# Designing a minibinder for a DUF4178 protein

The target is a DUF4178 domain-containing protein from Bacteroidota.

Target sequence: MKEKKRYEILESLPAYGPMYIPVTGDDEPFFSEGFAIRFYQSDGNEWVANFKPGWTNFKGVFDLRDSQNMLVIAGGTCYLMNPDQTKPISVFGSGYVDSISNLDGRLILQDQVDLTIMETNGEYCYSERISWDGMKDLKLENNVVIGLSYDPMNEEDQWVEFTYNIDSKLLTGGSYNRYKIEKKPWWRIG

Starting binder: MSERAEEIMDELAEYFSRTQMRMLYALLKAATPEQLDAIFAFYRSMTSRPEVHKLLDDLEAEMKQ

In silico complex, binder last:
């Protein structure tokens, strides 16, 4: 017997019918159209969530293999959701631009400077800082993330390879570590 | 910018991109008091880490003194 459908991604908020419920990290009202999802609850009821987006255009829904929960990413903001409740279990991030799933169902979430590794039970941790300003061309081989990180201080070779093992948490390469011991106030202009 | 504010900027620098930190510095140098609220609201919206929110709160307090 196949499992019942638990959600449906909507292209827009319903024009008629039951009111949608805004889902935000701070319980503030949200009246714009965000990432709209219809949830089907275990008791047979349903509701429509309007997720407040973050600062990117990345969105999706990811079932968590070892829990009754799912991760909703709305414009780069992550909401850990149980559809039987209208409030998120947790809310984090605002700038995620992509994700990779491994064979076990763990998620690697890509930010501008580091990675977030979400376990199948919904717990997550951050990697150490990898990049000064962005990462690209990420791929996963045997739980090792391989990609390019931006080095704004090297005019000849600005994209520097890194690897990050999501089990051992070992980082090799990466653009941030090349200059970690340089003068601290690098953020000062002028 | 006070010495305390610069110490906080150094701590914040671990959590934001180089571009974001340089933008923050430039904004704070030019900000009117009314603009400070908007600047800090924008930077708080970039992260959910409570330790970073505390640093931003502390920096905001320094900038308003």
């Amino acid at each position: 017997m196949k499992e019942k459908k638990r959600y449906e991604i909507l292209e827009s908020l319903p024009a008629y019918g039951p009111m949608y419920i805004p889902v935000t990290g701070d319980d503030e009202p949200f009246f714009s159209e965000g990432f709209a999802i219809r949830f089907y609850q275990s008791d047979g009821n349903e509701w429509v969530a309007n997720f407040k987006p973050g600062w990117t255009n990345f969105k999706g829904v990811f079932d968590l293999r070892d829990s009754q929960n799912m991760l909703v990413i709305a414009g780069g903001t992550c909401y850990l959701m149980n559809p039987d409740q209208t409030k998120p279990i947790s809310v984090f991030g605002s700038g995620y631009v992509d994700s990779i799933s491994n064979l076990d169902g763990r998620l690697i979430l890509q930010d501008q400077v580091d990675l977030t590794i979400m376990e199948t039970n919904g717990e997550y941790c951050y990697s150490e800082r990898i990049s000064w300003d962005g990462m690209k061309d990420l791929k996963l081989e045997n739980n090792v993330v391989i990609g390019l990180s931006y080095d704004p201080m090297n005019e000849e070779d600005q994209w520097v390879e890194f690897t990050y093992n999501i089990d051992s948490k070992l980082l090799t390469g990466g653009s941030y570590n090349r200059y970690k011991i340089e003068k601290k106030p690098w953020w000062r202009i002028g | 910018m006070s010495e305390r504010a610069e110490e906080i900027m150094d701590e914040l620098a671990e959590y934001f991109s180089r571009t974001q930190m340089r933008m923050l510095y430039a904004l704070l140098k030019a900000a009117t008091p009314e603009q400070l609220d908007a600047i800090f609201a924008f930077y708080r919206s970039m992260t959910s880490r409570p330790e970073v929110h505390k640093l931003l709160d502390d920096l905001e307090a320094e900038m308003k003194q």

All structures, and all gains or losses in binding, are computed rather than measured.

## Design 1: F16L, F42A

Problem: In the starting binder, our first reference, F16's backbone hydrogen-bonds to target R129 and F42 rests against target W55. Do F to L at position 16 and F to A at position 42 cost any binding?

Solution: Yes, predicted binding falls sharply. No reliable pose emerges; alanine may be too small to cover W55.

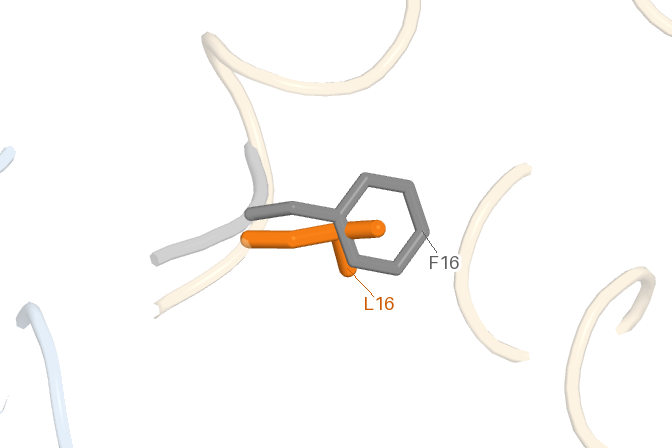
Binder position 16 changes from F (gray) to L (orange); target residues, otherwise blue, are too distant to appear. In every panel, a dashed line is a polar contact in that particular model; some don't hold up in repeat predictions, and the text doesn't count them.

## Design 2: Y25F, R49S

Problem: Binder Y25 touches target W187, R188 and I189; R49 salt-bridges to target D114 and touches Y126. Could Y to F at position 25 and R to S at position 49 weaken the interaction?

Solution: Yes, a large loss is predicted. The binder's placement becomes uncertain, plausibly because serine cannot supply the salt bridge.

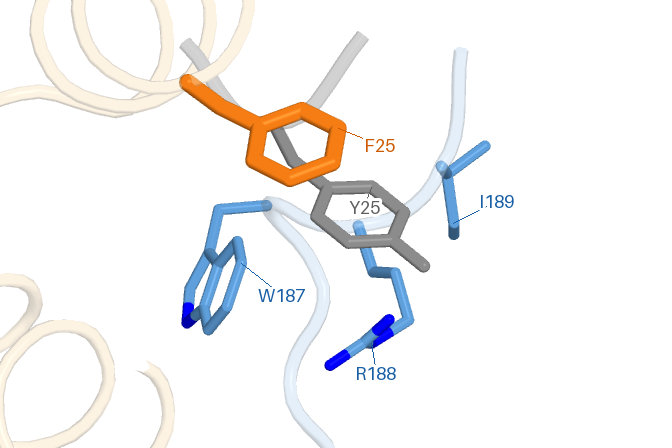
F replaces Y25 beside target W187, R188 and I189.

## Design 3: A38G, S48T

Problem: Binder A38 has no lasting contact; S48 touches target F92 and hydrogen-bonds to G93's backbone. True or false: A to G at position 38 and S to T at position 48 reduce binding.

Solution: False; predicted binding improves, and this becomes the reference. G38 stays uninvolved, while T48 keeps serine's contacts and adds packing against G93, so its extra methyl group may help. Binder E14 also gains packing against target Y176.

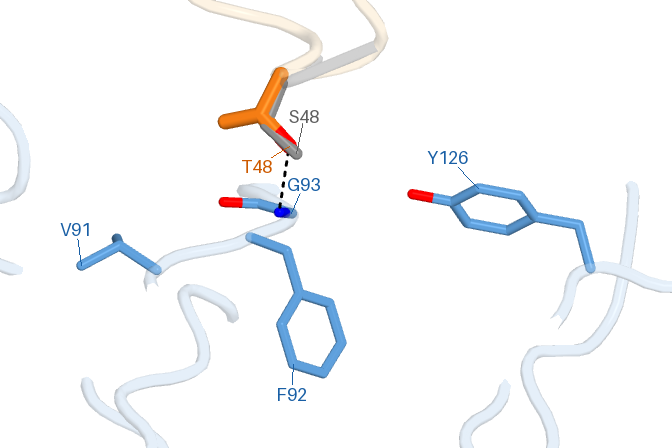
T replaces S48 beside target F92 and G93.

## Design 4: E6V, R49Q

Problem: Binder E6 touches target W187 and salt-bridges to R188; R49 pairs with target D114. Do E to V at position 6 and R to Q at position 49 cost anything?

Solution: Yes, much predicted binding is lost, with no dependable pose. Removing two salt bridges is the likely cause.

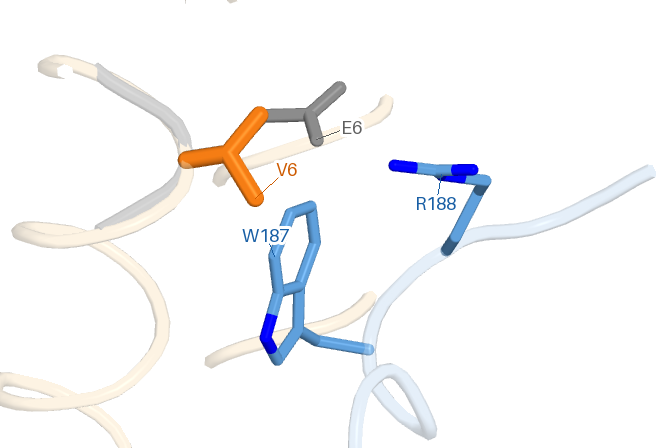
V replaces E6 near target W187 and R188, overlaid on the reference pose.

## Design 5: E6P, E14L

Problem: Binder E6 contacts target W187 and R188; E14 hydrogen-bonds to target Y176 and R129. Could E to P at position 6 and E to L at position 14 weaken binding?

Solution: Yes, weaker binding is expected. P6 keeps only W187, and L14 only the backbone bond to R129. The lost polar contacts may matter, and proline may strain the first helix.

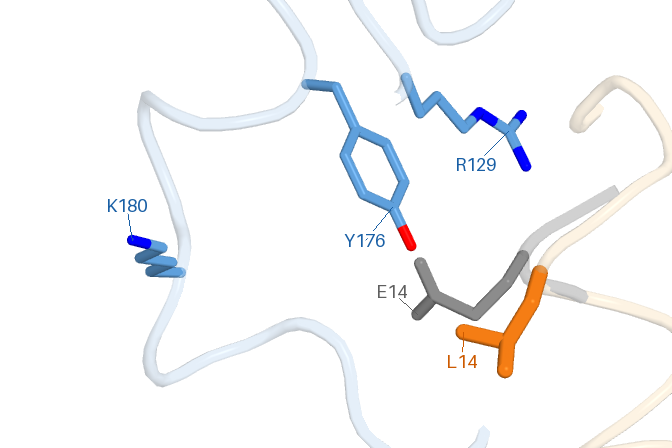
L replaces E14 near target R129 and Y176.

## Design 6: S17D, R22K

Problem: Binder S17 hydrogen-bonds to target D133; R22 contacts target W186, W187 and I189. True or false: S to D at position 17 and R to K at position 22 reduce binding.

Solution: False; predicted binding is similar, and the reference stays. D17 faces D133's like charge, K22 only grazes its neighbors, and binder R18 and T19 lose hydrogen bonds. Despite some new packing elsewhere, the contacts do not explain this tolerance.

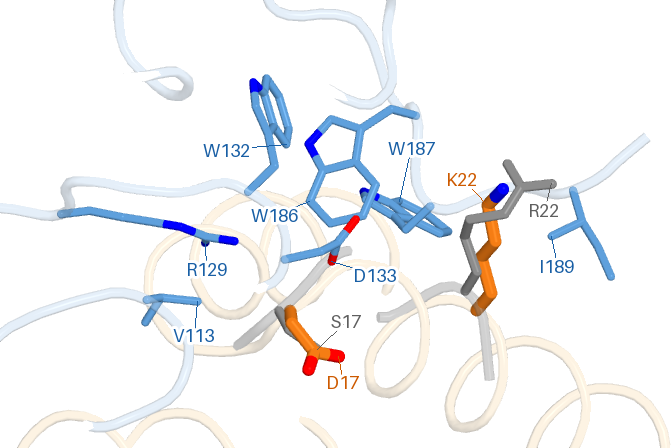
D replaces S17 and K replaces R22 near target D133, W187 and I189.

## Design 7: S17R, R49W

Problem: Binder loop residues S17 and R49 engage target D133 and D114, respectively. Do S to R at position 17 and R to W at position 49 cost any binding?

Solution: Yes, computed binding drops steeply, leaving no trustworthy pose. A likely reason is that tryptophan cannot complement D114's charge.

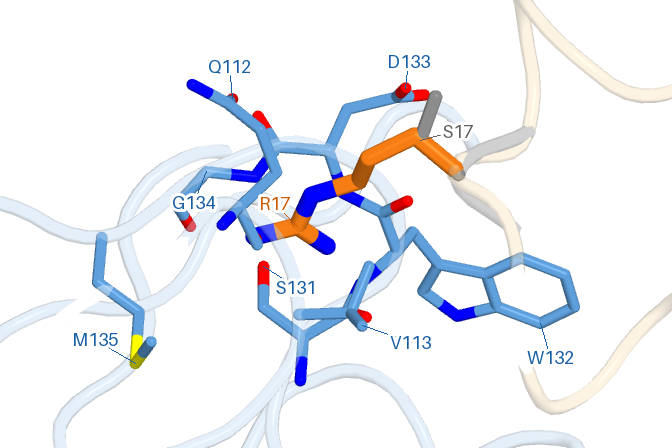
R replaces S17 near target W132 and D133, overlaid on the reference pose.

## Design 8: E6M, F42V

Problem: Binder E6 contacts target W187 and R188; F42, on the third helix, meets target W55. Could E to M at position 6 and F to V at position 42 weaken the interaction?

Solution: Yes, the predicted weakening is severe and the pose unresolved. Valine, like alanine, may fall short of W55, though neither replacement is tested alone.

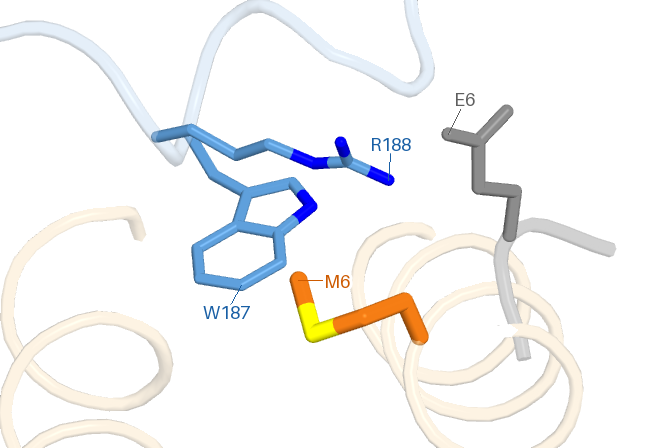
M replaces E6 near target W187 and R188.

## Design 9: E14K, S17H

Problem: Binder E14 contacts target R129 and Y176; S17 hydrogen-bonds to target D133. True or false: E to K at position 14 and S to H at position 17 reduce binding.

Solution: True, predicted binding declines. H17 keeps D133, but K14 loses Y176. Binder R18 and T19 lose the same hydrogen bonds as in design 6, which tolerates that, so losing Y176 seems the likelier cause.

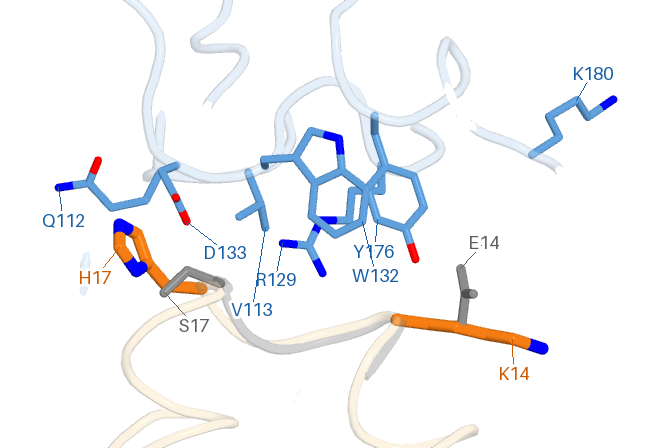
K replaces E14 and H replaces S17 near target R129, D133 and Y176.

## Design 10: D10S, R18Y

Problem: Binder D10 hydrogen-bonds to target W187; R18 lies against target W132, P152 and W186. Do D to S at position 10 and R to Y at position 18 cost anything?

Solution: No, predicted binding rises, making this the reference. S10 merely brushes W187. Y18 retains arginine's packing and backbone bond to W132, and adds packing against target D133 and M153. Its aromatic ring probably suits this largely nonpolar patch.

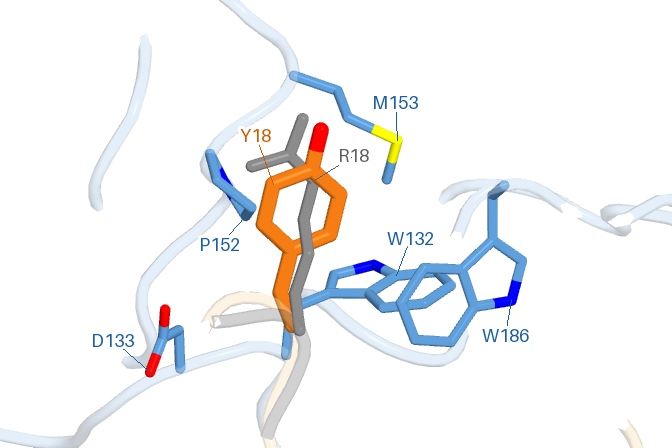
Y replaces R18 among target W132, P152, M153 and W186.

## Design 11: Y18N, R22W

Problem: On the binder's second helix, Y18 fills that patch and R22 touches target W187 and I189. Could Y to N at position 18 and R to W at position 22 weaken binding?

Solution: Yes, modelled binding weakens. N18 packs against only W132, and W22 shifts to target W186. Reduced nonpolar contact is the probable reason.

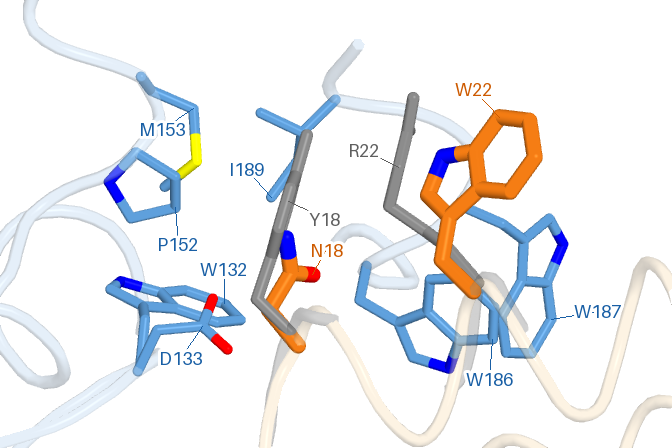
N replaces Y18 and W replaces R22 near target W132, W186 and W187.

## Design 12: T47I, R49M

Problem: Binder T47 grazes target S94; R49 engages target D114 and Y126. True or false: T to I at position 47 and R to M at position 49 reduce binding.

Solution: True, predicted binding is far weaker. I47 still grazes S94, while M49 loses the salt bridge and scarcely reaches Y126. Length without charge appears insufficient.

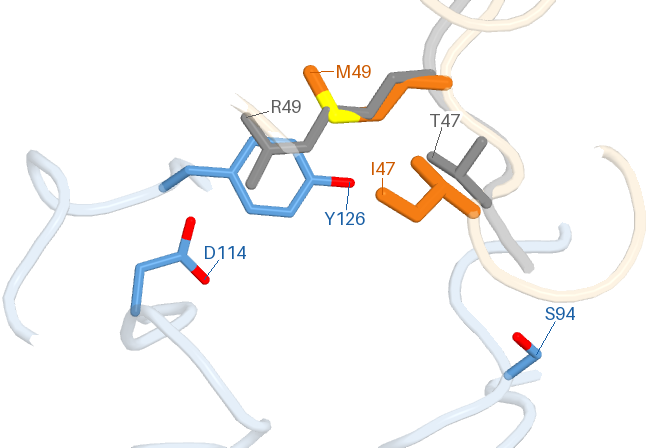
I replaces T47 and M replaces R49 near target S94, D114 and Y126.

## Design 13: E14W, T19K

Problem: The side chains of binder E14 and T19 hydrogen-bond to target Y176 and D133, respectively. Do E to W at position 14 and T to K at position 19 cost any binding?

Solution: Yes, predicted binding decreases. Both side-chain bonds vanish, though backbone bonds remain. W14's new packing against target Y176 and I181 apparently cannot compensate.

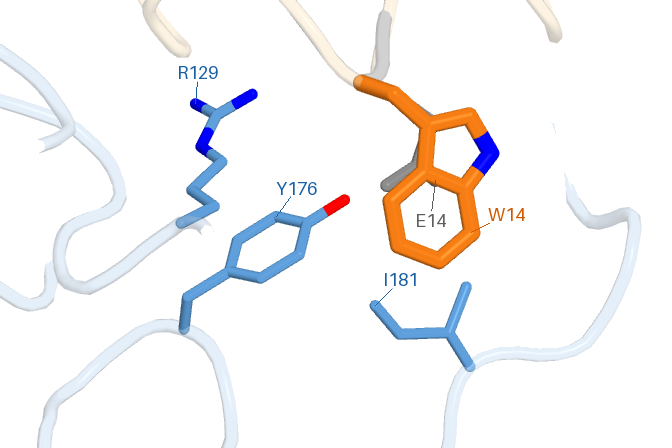
W replaces E14 near target R129, Y176 and I181.

## Design 14: S17N, R49L

Problem: Binder S17 hydrogen-bonds to target D133; R49 pairs with target D114. Could S to N at position 17 and R to L at position 49 weaken the interaction?

Solution: Yes, a major loss is expected, with no convincing pose. Every design lacking R49 fares similarly, which implicates the missing arginine.

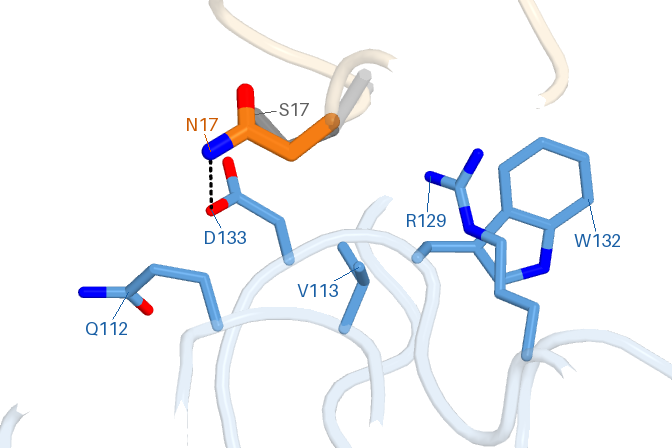
N replaces S17 near target W132 and D133.

## Design 15: E6L, Y25W

Problem: Binder E6 and Y25 both contact target W187 and R188; Y25 also touches target I189. True or false: E to L at position 6 and Y to W at position 25 reduce binding.

Solution: False; predicted binding holds, and the reference is unchanged. L6 keeps W187 but loses the salt bridge. W25 adds a hydrogen bond to I189's backbone, possibly offsetting that loss.

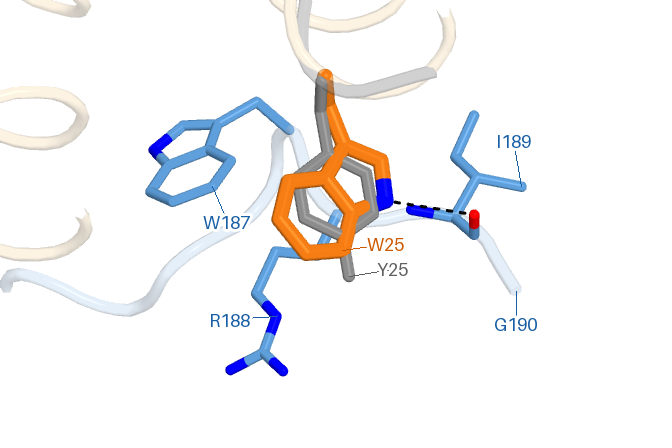
W replaces Y25 beside target W187, R188 and I189.

## Design 16: R22L, F42M

Problem: Binder R22 touches target W187 and I189; F42 meets target W55. Do R to L at position 22 and F to M at position 42 cost anything?

Solution: No, this design gains predicted binding and becomes the reference. Both replacements keep those contacts, and binder M46 takes over from S45 in packing against W55. Leucine may suit its nonpolar neighbors and flexible methionine may permit a closer fit, but their contributions cannot be separated.

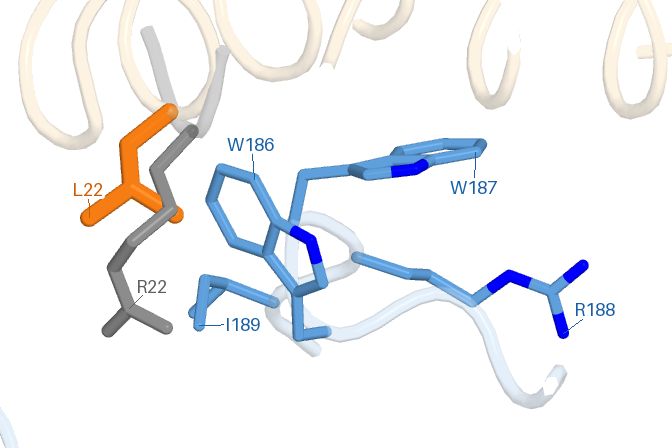
L replaces R22 beside target W187 and I189.

## Design 17: E6K, Y18N

Problem: Binder E6 contacts target W187 and R188; Y18 fills the patch around target W132. Could E to K at position 6 and Y to N at position 18 weaken binding?

Solution: Yes, computed binding falls. K6 holds no stable contact, perhaps repelled by R188. The smaller N18 loses packing against target D133, M153 and W186, which probably contributes.

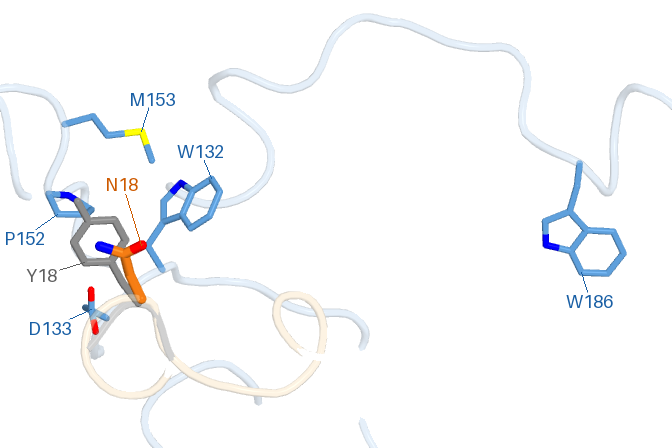
N replaces Y18 near target W132, P152 and M153.

## Design 18: M9L, M42Q

Problem: Binder M9 touches target W187; M42 touches target W55. True or false: M to L at position 9 and M to Q at position 42 reduce binding.

Solution: True, it is predicted to bind less well. L9 keeps W187, but Q42 loses W55, suggesting that a polar amide suits this ring poorly.

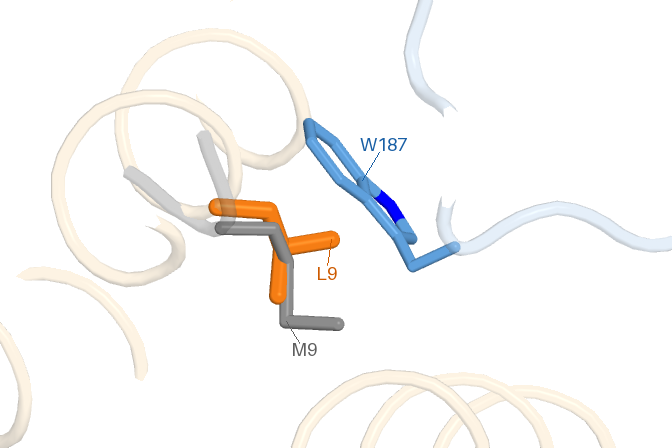
L replaces M9 beside target W187.

## What the target wants

Design 16 is best overall, with far better predicted binding than the start. It carries the replacements from designs 3, 10 and 16.

Final binder: MSERAEEIMSELAEYFSYTQMLMLYALLKAATPEQLDGIFAMYRSMTTRPEVHKLLDDLEAEMKQ

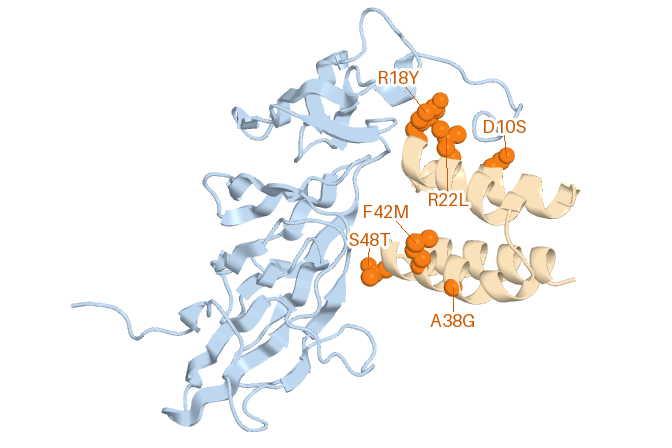
The final complex shows the target in pale blue, the binder in pale orange and replaced side chains as orange spheres.

Because replacements come in pairs, preferences at single positions are inferred. The predictions most consistently favor binder R49 opposite target D114, and a sizeable nonpolar residue, M or F, at position 42 against target W55. They also favor an aromatic Y18 in the target's W132 patch, T48 beside target F92 and G93, and hydrogen-bonding E14 and T19 facing target Y176 and D133. Binder M9, M21, L22 and Y25 supply hydrophobic packing around target W187.

The predictions argue against replacing R49, placing small or polar residues at position 42, shrinking Y18 to asparagine, giving up E14's side-chain hydrogen bond, or putting proline or lysine at position 6.